The target is an anti-anti-sigma factor from Actinophytocola.

Target sequence: MSRNTRRAVVRRESAHQHFSVLQIHERDDLEKIHPIGEIDLYTAPMLRDAIADTERRQVPNVLVDMSEVPFLALVGVQVLREANERSTDEHRRLALVAPTHPVRRVLTLTEVTDELEIYVTLPNAMSALTRV

Starting nanobody, numbered sequentially along the chain: QVQLQESGGGLVQAGGSLRLSCTVSGRTFRNGFIGWFRQAAGKGREFVAAMRWSNGKTYHTDSVKGRFTISKDSAKNTMYLQMNSLKPEDTAVYYCAHGKNYYTVRNPDLADNWGQGTQVTVSS

All structures and binding outcomes here are computed predictions, untested by experiment.

## Variant 1

Q: Binder L110 in CDR3 rests against target A128, while W53 and N107 make no stable contact. What does W53V/N107T/L110G do to the starting design, the first parent?

A: The variant is expected to be a much weaker binder, with no reliable pose. Glycine may cost packing and loosen the loop, but the three effects cannot be separated.

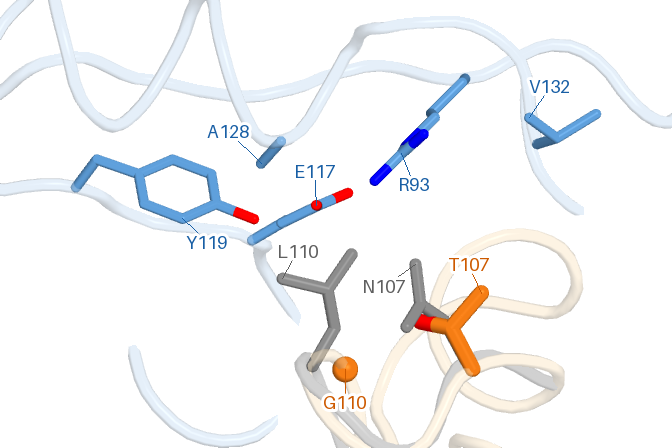
L110G and N107T overlaid on the parent's pose near target R93, E117 and A128, with old side chains gray, new ones orange and target residues blue. Only one of the repeated predictions is pictured each time, with dashes for its possible hydrogen bonds; a bond that most other predictions lack is treated as absent in the text.

## Variant 2

Q: In CDR3, Y103 hydrogen-bonds to the backbone of target H91 and lies against R93. How does Y103W fare?

A: A much weaker binder is expected, and the complex cannot be modelled confidently. Losing the tyrosine hydroxyl or fitting a larger ring may be costly in this parent.

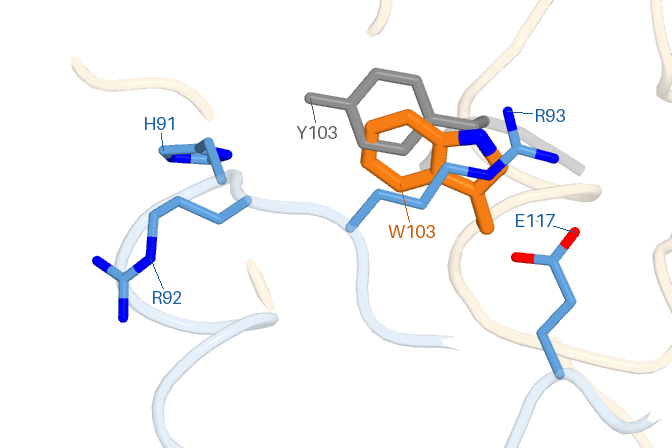
Y103W beside target H91, R92, R93 and E117.

## Variant 3

Q: T28 in CDR1 touches and hydrogen-bonds to target D114, S54 in CDR2 has no steady partner, and Y103 meets target H91 and R93. What about T28I/S54K/Y103W?

A: This is expected to be a stronger binder and becomes the parent. W103 spreads across target H91, R92, R93 and V132, while I28 and K54 make no lasting contact. Binder F29 gains target D114 and binder Y102 gains target H91, though binder R30 nears the like-charged target R81. Since Y103W alone does badly, one or both companions may help the loops accommodate the larger ring.

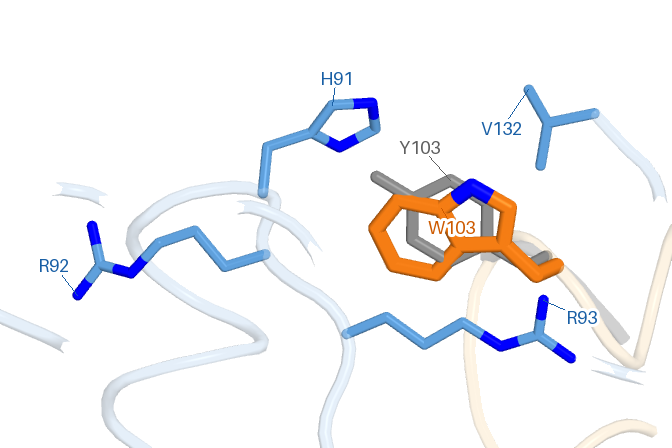
Y103W with target H91, R92, R93 and V132.

## Variant 4

Q: N107 in CDR3 has no consistent contact with the target. Does N107Q matter?

A: Yes, it is expected to be a stronger binder and is carried forward. Q107 only grazes target R93, but binder F29 gains target E111, binder N31 gains target E85, and binder R30 leaves target R81. The benefit may therefore be indirect.

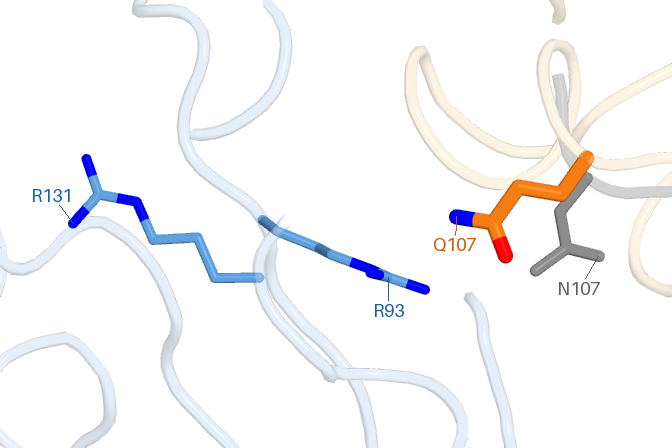
N107Q near target R93 and R131.

## Variant 5

Q: The ring of F33 in CDR1 sits against target T88. What follows from F33I?

A: A weaker binder is expected, so the parent stays. I33 no longer holds T88, and among other shifts, binder F29 and K100 lose packing with target E115. The shorter, branched side chain probably lacks the ring's reach.

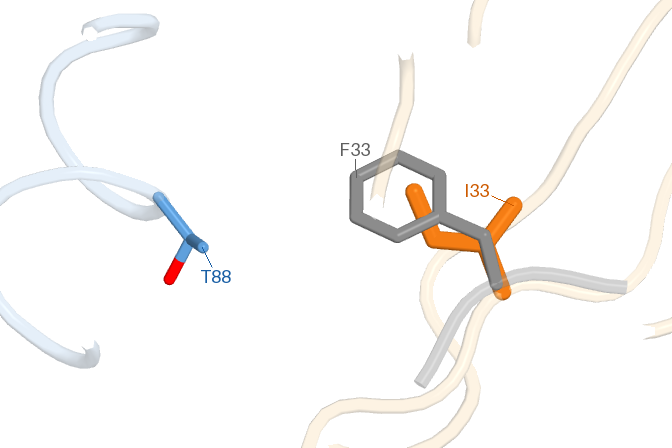
F33I beside target T88.

## Variant 6

Q: Binder N31 touches target E85 and T88, F33 shares T88, and Y102 in CDR3 meets target H91. How does N31Q/F33L/Y102N compare?

A: It is expected to be a much weaker binder, and no dependable pose emerges. Removing two aromatic rings plausibly strips away packing, though no single substitution can be blamed.

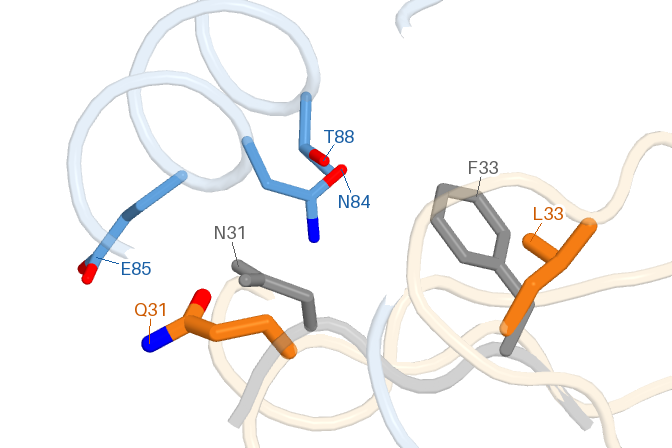
N31Q and F33L overlaid on the parent's pose near target N84, E85 and T88.

## Variant 7

Q: T104 in CDR3 lies against target E117. What happens with T104I?

A: The expectation is a much weaker binder, with no trustworthy placement. A bulkier side chain without a hydroxyl probably suits this acidic neighbour poorly.

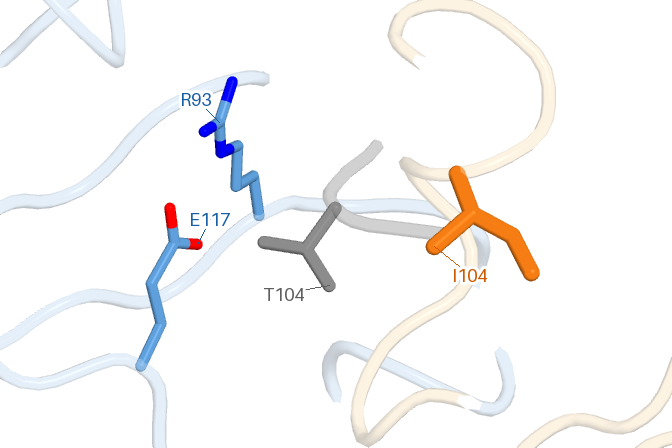
T104I near target R93 and E117.

## Variant 8

Q: Binder Y102 leans on target H91. What is the effect of Y102L?

A: This variant is expected to be a much weaker binder, and its pose is uncertain. Leucine is hydrophobic, but histidine may pack better against tyrosine's flat ring.

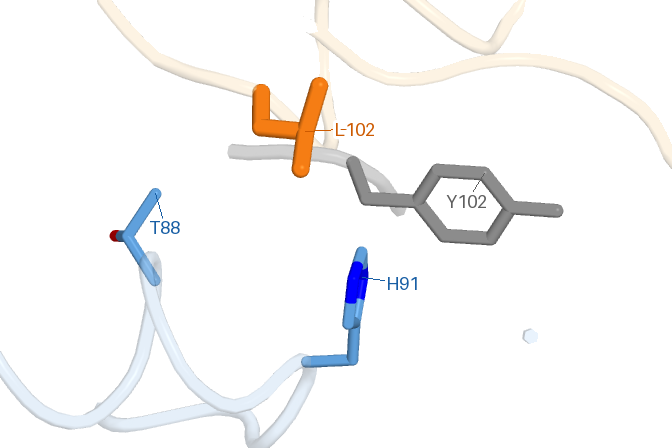
Y102L near target T88 and H91.

## Variant 9

Q: Binder F33 and R52 both touch target T88. In CDR2, R52 and K54 form salt bridges with target D89 and E85, respectively. What does F33L/R52W/K54R bring?

A: A much weaker binder is expected. W52 keeps T88 and R54 takes over the bridge to D89, but L33 loses T88, and binder F29 and N31 lose some packing. The resemblance to F33I suggests that position 33 contributes, without clearing the other substitutions.

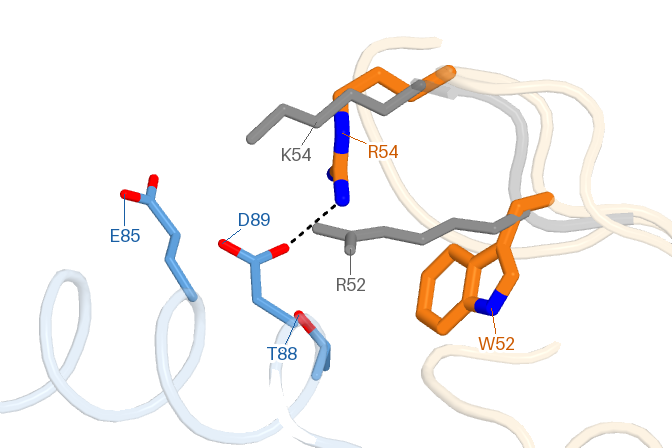
R52W and K54R with target E85, T88 and D89.

## Variant 10

Q: Binder R52 contacts target T88 and pairs with the charge of D89. How does R52Y do?

A: It is expected to be a stronger binder and becomes the parent. Y52 packs against T88 and hydrogen-bonds to D89. Binder K54 adds a salt bridge to D89, and binder L110 reaches target R131. Tyrosine seems to preserve both packing and a polar link while the nearby lysine supplies the charge.

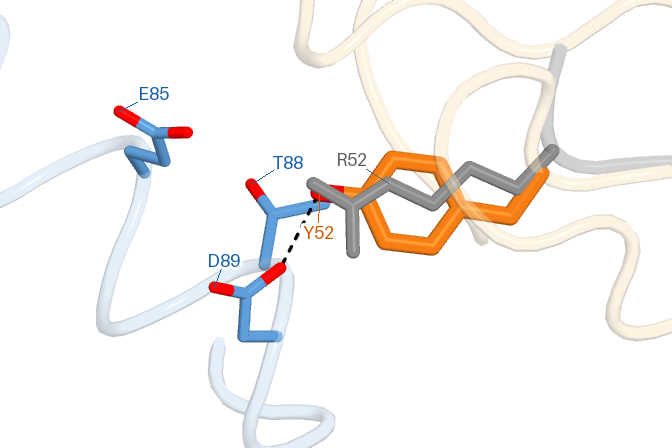
R52Y with target E85, T88 and D89.

## Variant 11

Q: Binder F29 lies across target E111, D114 and E115, N31 touches target E85 and T88, and binder D109 forms a salt bridge with target R131. What comes of F29R/N31Y/D109W?

A: The result is expected to be a weaker binder. None of the new side chains finds a steady partner, and binder L110 loses R131. Even arginine fails to engage the acidic patch, suggesting that fit matters alongside charge, though each substitution's share is unknown.

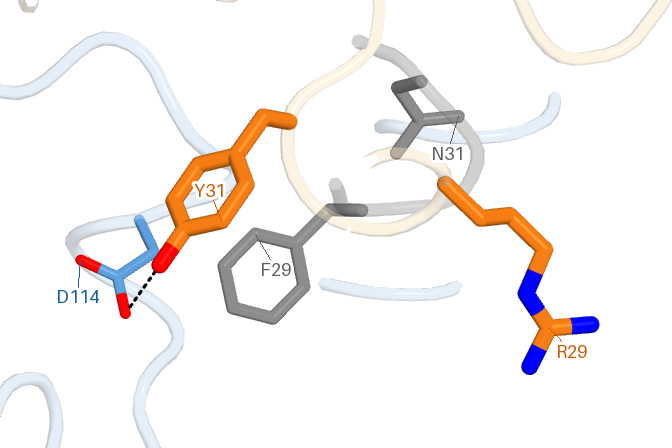
N31Y and F29R near target D114, with the parent overlaid on the variant's pose.

## Variant 12

Q: Y59 in CDR2 only brushes target H91. What does Y59M change?

A: Binding is expected to be about the same, and the parent is kept. M59 makes no stable contact and binder L110 loses target R131, so neither lost contact seems essential.

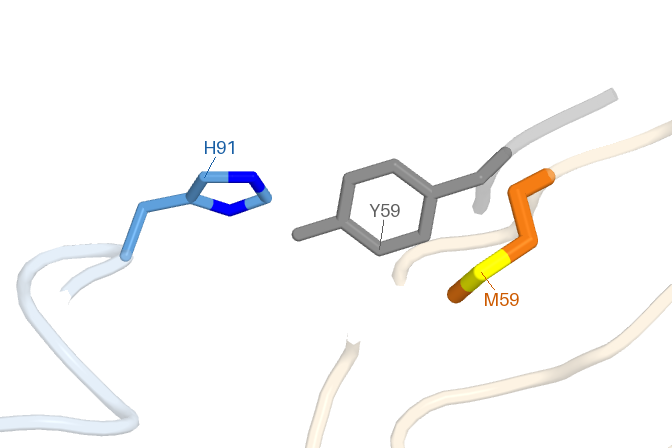
Y59M near target H91.

## Variant 13

Q: Binder Y102 still rests on target H91. How does Y102I fare?

A: It is expected to be a much weaker binder, lacking a reliable pose. As with leucine, a branched aliphatic group appears unable to replace the ring.

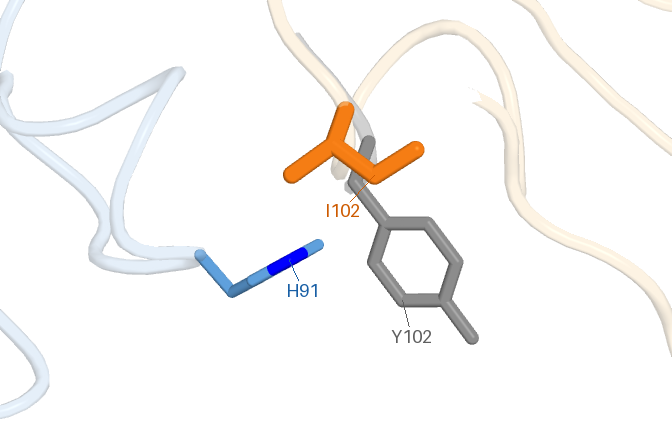
Y102I beside target H91.

## Variant 14

Q: Y102G removes the binder side chain that meets target H91. What is the result?

A: A much weaker binder is expected, with no convincing complex. Glycine offers no side-chain packing and adds flexibility, and every replacement tried here points to a preference for tyrosine.

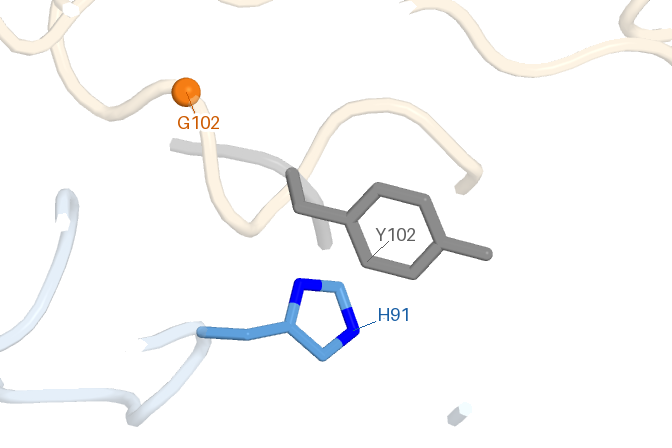
Y102G overlaid on the parent's pose beside target H91.

## Variant 15

Q: N31 in CDR1 nestles against target E85 and T88. What does N31D do?

A: The variant is expected to be a much weaker binder and cannot be placed with confidence. Aspartate is similar in size, so repulsion from target E85 and nearby E115 is the likely cause.

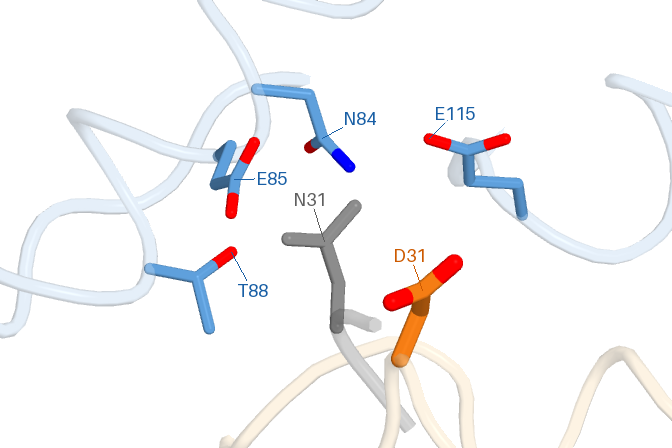
N31D overlaid on the parent's pose near target N84, E85, T88 and E115.

## What the predictions favor

The best design carries T28I/R52Y/S54K/Y103W/N107Q. Its interface is modelled confidently, and it is expected to be a much stronger binder than the start.

Final sequence: QVQLQESGGGLVQAGGSLRLSCTVSGRIFRNGFIGWFRQAAGKGREFVAAMYWKNGKTYHTDSVKGRFTISKDSAKNTMYLQMNSLKPEDTAVYYCAHGKNYWTVRQPDLADNWGQGTQVTVSS

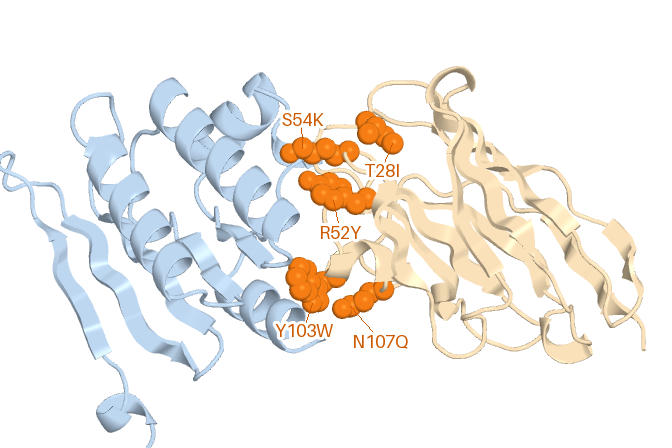
The final complex, with the target pale blue, the binder pale orange and substituted side chains as orange spheres.

The predictions favor aromatic packing: binder F33 and Y52 on target T88, Y102 on target H91, and F29 across target E111, D114 and E115. Binder W103 covers target H91 to R93 and V132, but is favored only in designs that also carry T28I/S54K.

Around these rings, they favor complementary polar groups. Binder K54 pairs with target E85 and D89, and binder K100 hydrogen-bonds to the backbone of target T113. Small, polar binder N101 and T104 meet target E117, while binder Q107 and D109 engage target R131.

On the binder, the predictions argue against aliphatic replacements at 33 and 102, glycine at 102, isoleucine at 104 and a negative charge at 31.